An arginine juts from a loop beside two helical leucines, with a run of acidic residues nearby. This site belongs to Rap guanine nucleotide exchange factor 1 (epac-1) of Caenorhabditis elegans, the target of a 100-residue minibinder.

Target sequence: CGYSVMAGKAEKILEYVLETRIDALGDDISELDVFVEDFILTHDAFMPDNTVCNFLKSYYFRTPYRATRDSITDSCTEEVRCKRRVVQFVYVWCSLLRVNFFLNPVTNSFVEELFCHVIDDRKRLGGMEDILTRIGSIR

Starting binder: DPFKLLRKARQYLSEGQHDRALDVLEKALSIDPDDPWVWYFMGWVYRKMGDLEKAAEHFERAVELAPDDELYLKFLARVYEELGRKEEAEKLYERARELE

The two are predicted to dock like this:
């Protein structure tokens, strides 16, 4: 149905936000970005919170599927980058929604789940320290 | 239920129905007129509509209610820049930076 087509477009928009807008903020994710603001503040009508969280979880656990001979060592870096993008997005998400983010049981549960994943991944992946600090500050 | 009102307002915004979103947000303010988040969100809606003066008014109220909130200071500063009030914007950005 038309709803399935809209869901596919919403996922591509969120992927764009993660890979372009969130990356562009870099370490200074406290800066305002109008595109990220538009998505976060209006997404509920076309991409419900649970759908956003499911996509973010899927993206968080991505492994590089375009690995080449030249990029084998980059696969671990790209895995951590995906995790960083998700945590940075969630940081901005809760910053814009404030208490409304935490009073929503879907998004509140997601932060706790994500925190546990970051702790587990820190045991096997280097470069997770900034990510752990960021997700811990959301709580 | 303010969360239902918030969700309805966001739905109207995604559909381009800014006036209806503002009507719902006014209802949320009738429940809690001192909620700085609702004032800031209404400011954000007015900015999307191009009504920068109304946006500033609502962001100013949010800052009045939460004067040590760096995010609200940044939203107000940005709208002051868009209004050409650059010195006022810079003072607010400096305040926000001091709070980080």

All structures and binding effects here come from computer modelling, not measurement. Each mutant edits the reference, the best binder so far, and is compared with it.

## Mutant 1

Q: Binder W37 lies against target L97 and R98 and hydrogen-bonds to the L96 backbone, while binder F41 rests on target L41. What does W37Y+F41Y do?

A: It is predicted to be tolerated, and the reference stays. Y37 bonds to the target's L97 backbone instead, and Y41 still meets target L41. Tyrosine apparently preserves the aromatic packing.

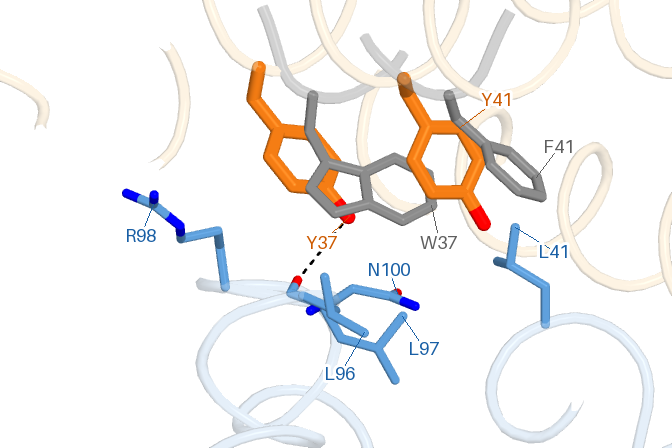
W37Y+F41Y beside target L41, L96, L97 and R98, with old side chains gray, new ones orange and target residues blue. Only one of the repeated predictions is pictured each time, with dashes for its possible hydrogen bonds; the text goes by what most predictions agree on, which may be fewer bonds.

## Mutant 2

Q: With the same starting contacts, what about W37Y+F41W?

A: This pair is predicted to be harmful. W41 reaches target L97 as well as L41, and Y37 adds target V99 and N100, but binder W44 loses its hydrogen bond to target E37 and its contact with D38. Since mutant 1 also has Y37, the bulkier W41 is the likely cause.

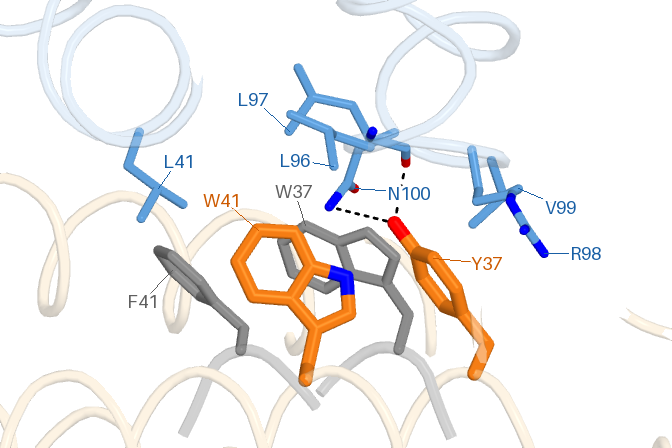
W37Y+F41W with target L41, L97, R98, V99 and N100.

## Mutant 3

Q: The binder's last residue, E100, only grazes target S30. How does E100K fare?

A: It is predicted to be advantageous and becomes the reference. K100 forms a salt bridge with target D28 and a hydrogen bond with S30. A positive charge plausibly suits this acidic loop.

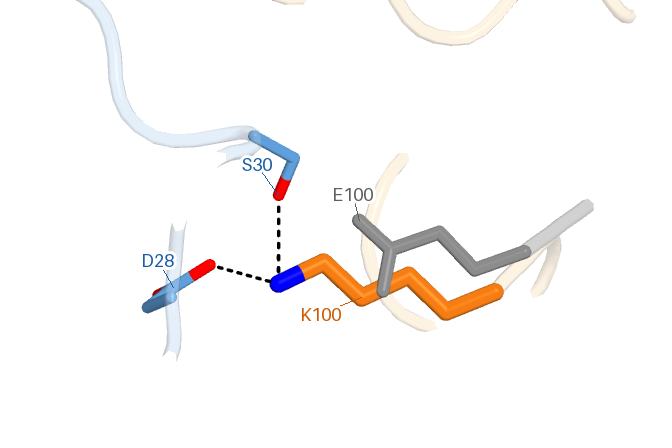
E100K beside target D28 and S30.

## Mutant 4

Q: Binder W37 now bonds to the target's L97 backbone, binder R47 brushes target V34, and K100 pairs with target D28. What follows from W37Y+R47K+K100E?

A: The combination is predicted to be severely damaging. Y37 bonds to the target's L96 backbone, K47 has no lasting contact, and E100 puts like charge near target D28. Repulsion may contribute, but no edit is isolated.

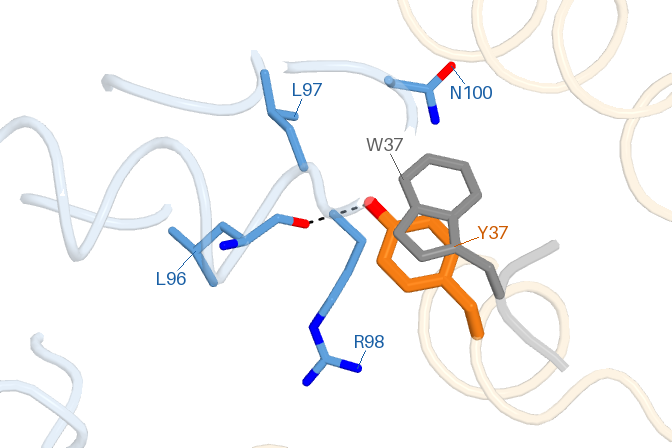
W37Y beside target L96, L97, R98 and N100.

## Mutant 5

Q: Binder L71 sits against target L96 and R98, with W37 and K100 placed as before. How does W37Y+L71I+K100E compare?

A: It is predicted to be very harmful. I71 keeps only target R98, Y37 makes no backbone bond, and E100 faces target D28. Isoleucine branches closer to the backbone than leucine, which may keep it from target L96.

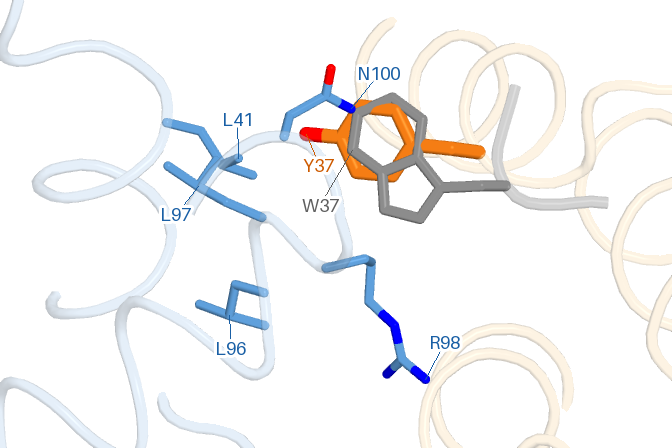
W37Y with target L41, L96, L97 and R98.

## Mutant 6

Q: Binder R7 skims target D49, and W37 and K100 are unchanged in the reference. What about R7Y+W37Y+K100E?

A: These edits are predicted to be harmless, leaving the reference in place. Y7 grazes target N100, Y37 keeps the tryptophan's contacts, and E100 bonds to target S30 despite nearby D28. This casts suspicion on R47K and L71I in mutants 4 and 5, unless Y7 compensates here.

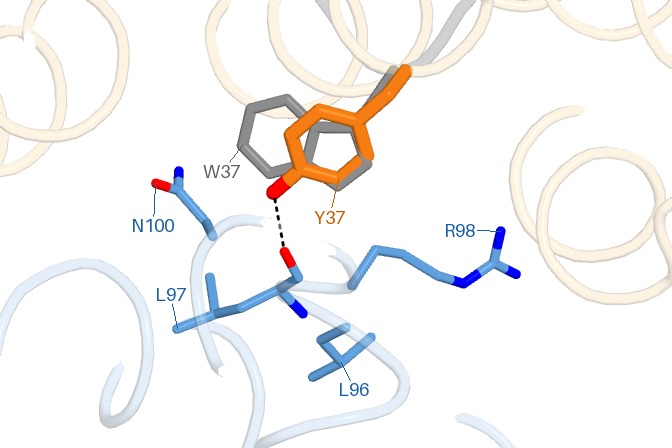
W37Y near target L96, L97, R98 and N100.

## Mutant 7

Q: Binder W37 leans on target L97 and R98 and bonds to the L97 backbone. What does W37F do alone?

A: The edit is predicted to be helpful and joins K100 in the reference. F37 gives up the hydrogen bond but keeps the packing, and both it and binder F3 gain contact with target N100. Ring fit seems to matter more here than the bond.

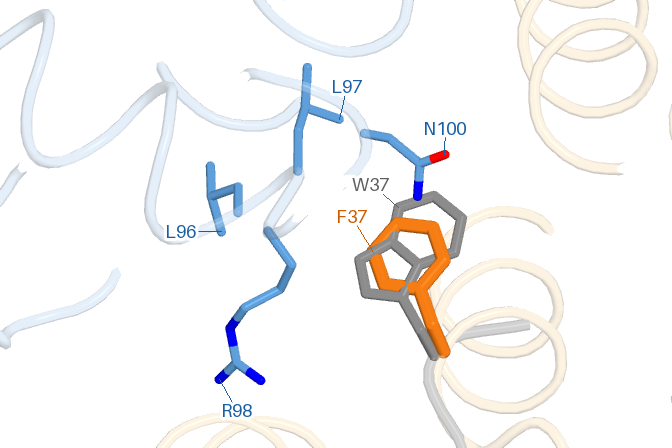
W37F beside target L96, L97, R98 and N100.

## Mutant 8

Q: In this reference, binder Q11 and K100 lack stable target contacts, while F37 touches target L97, R98 and N100. What comes of Q11R+F37Y+K100E?

A: The set is predicted to be highly damaging. The binder can no longer be placed reliably on the target, so contacts cannot explain the loss.

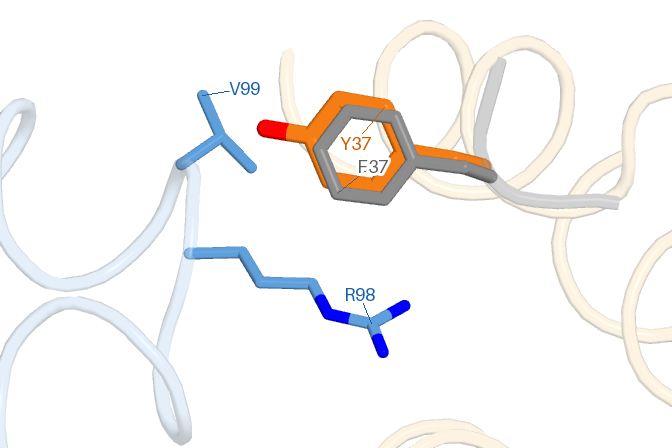
F37Y near target R98 and V99, with the old binder laid onto the new pose.

## Mutant 9

Q: Binder F75 nestles among target L32, E37 and L96, with F37 and K100 as just described. How does F37Y+F75M+K100E fare?

A: It is predicted to be strongly harmful. M75 retains only target L32, Y37 bonds to the target's L96 backbone, and E100 approaches target D28. A flexible methionine probably fills this space less well than a ring, though the other edits may contribute.

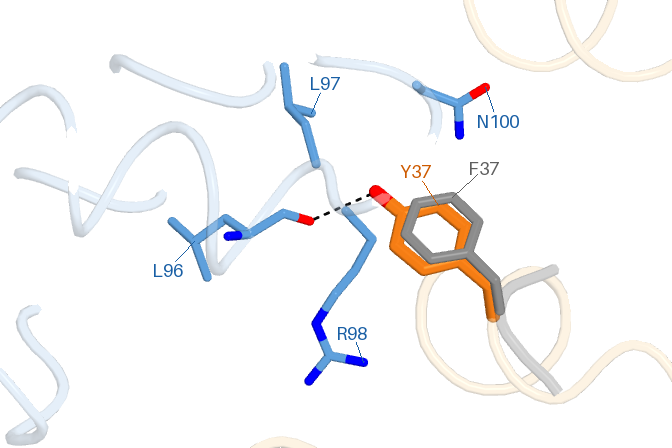
F37Y beside target L96, L97, R98 and N100.

## Mutant 10

Q: Binder F37 touches target L97, R98 and N100, binder Y40 bonds to the target's L96 backbone, and binder E94 has no regular target partner. What about F37Y+Y40W+E94R?

A: Together they are predicted to be slightly advantageous, and all are carried forward. Y37 takes over the bond to target L96, both Y37 and W40 press against that leucine, and R94 stays unengaged. Binder W44 also gains a hydrogen bond to target E37. Fuller cover of the leucine may explain the small gain.

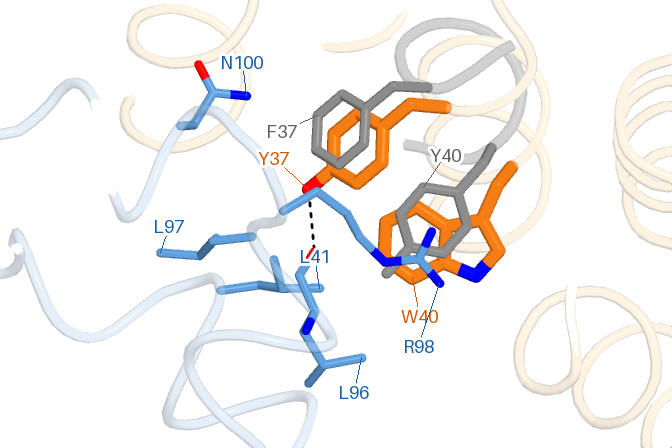
F37Y+Y40W with target L41, L96, L97 and R98.

## Mutant 11

Q: Binder L6 just reaches target N100, R94 is unengaged, and K100 again meets target D28 and S30. What does L6W+R94E+K100E do?

A: It is predicted to be tolerated, and the reference holds. W6 settles against target L97 and N100, E94 finds no partner, and E100 loses the salt bridge but still bonds to target S30. The added packing brings no evident net gain.

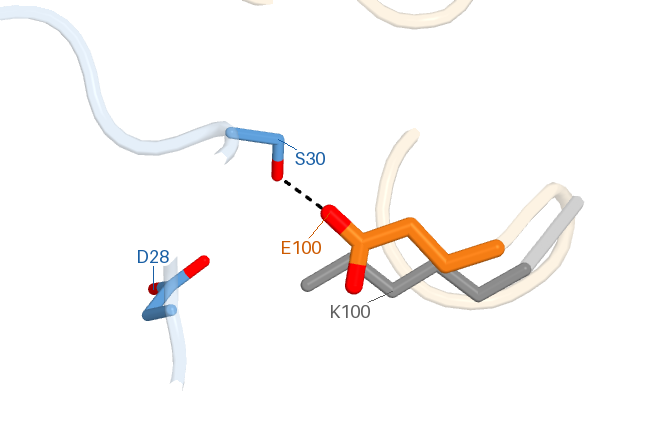
K100E beside target D28 and S30.

## Mutant 12

Q: Binder L13 lightly touches target T42. What is the effect of L13Y?

A: This edit is predicted to be damaging. Y13 rests on target T42 and hydrogen-bonds to D38, but binder W44 loses its D38 contact and E37 bond, and Y37 leaves target L97. The tyrosine may compete with W44 for the acidic patch.

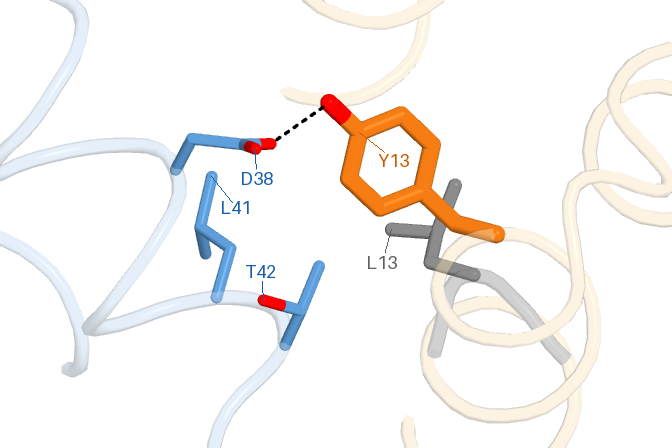
L13Y beside target D38, L41 and T42.

## Mutant 13

Q: Binder R94 has no stable target contact, while K100 engages target D28 and S30. How does R94E+K100E fare?

A: The double reversion is predicted to be harmless, and the reference is retained. E94 stays clear of the target, and E100 bonds to target S30 near D28. The salt bridge thus seems dispensable in this background, and mutant 10's gain probably owes more to its rings than to R94.

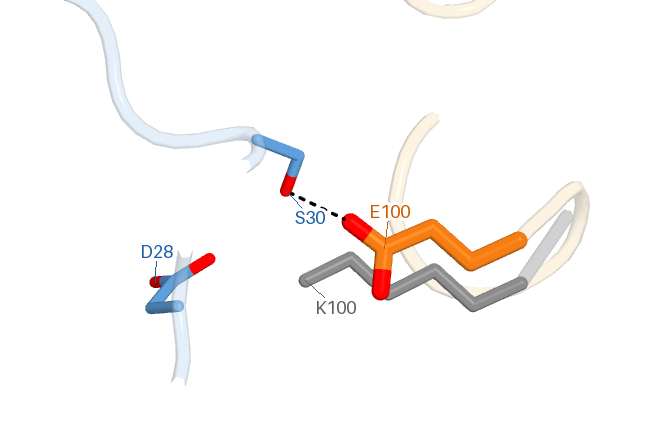
K100E with target D28 and S30.

## Mutant 14

Q: Binder F3 lies on target N100 and L103, F41 covers target L41, and binder E70 bonds to target S30. What follows from F3M+F41N+E70T?

A: This mutant is predicted to be very damaging. M3 shifts to target V99 and L103, N41 and T70 disengage, and binder W44 loses its bond to target E37. Leaving target L41 without its aromatic partner is a plausible cause, though it is not tested alone.

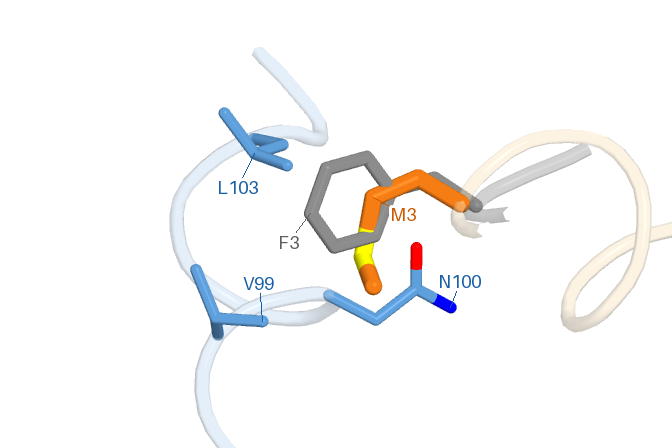
F3M beside target V99, N100 and L103.

## What the target wants

The best design is mutant 10, which differs from the start by W37Y+Y40W+E94R+E100K. It is predicted to bind far better than the starting binder, with a confidently modelled interface.

Final binder: DPFKLLRKARQYLSEGQHDRALDVLEKALSIDPDDPYVWWFMGWVYRKMGDLEKAAEHFERAVELAPDDELYLKFLARVYEELGRKEEAEKLYRRARELK

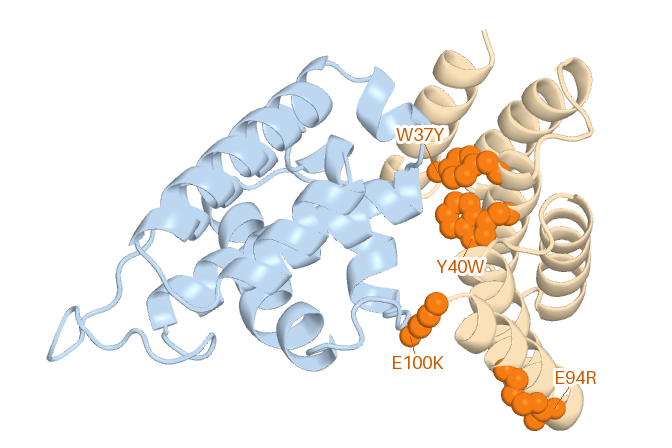
The final complex, with the target pale blue, the binder pale orange and side chains that differ from the start as orange spheres.

The predictions favor aromatic cover for the target's leucines: binder positions 37 and 40 around target L96 and L97, F41 on target L41, and F75 between target L32 and L96. Position 37 does well as phenylalanine, or as tyrosine alongside W40. Position 41 accepts phenylalanine or tyrosine.

Around this core, the modelled charges are complementary. Binder K48 meets target D38, binder R78 meets target E37, and binder D69 meets target R98. Lysine at binder position 100, facing target D28, helps in the starting background but is not always needed.

The predictions argue against bulky edits that loosen binder W44 from target E37 and D38, as F41W and L13Y appear to do despite making new contacts. They also favor keeping binder Q11, F41, R47, L71 and F75, although the large losses involving those positions all come from combined edits.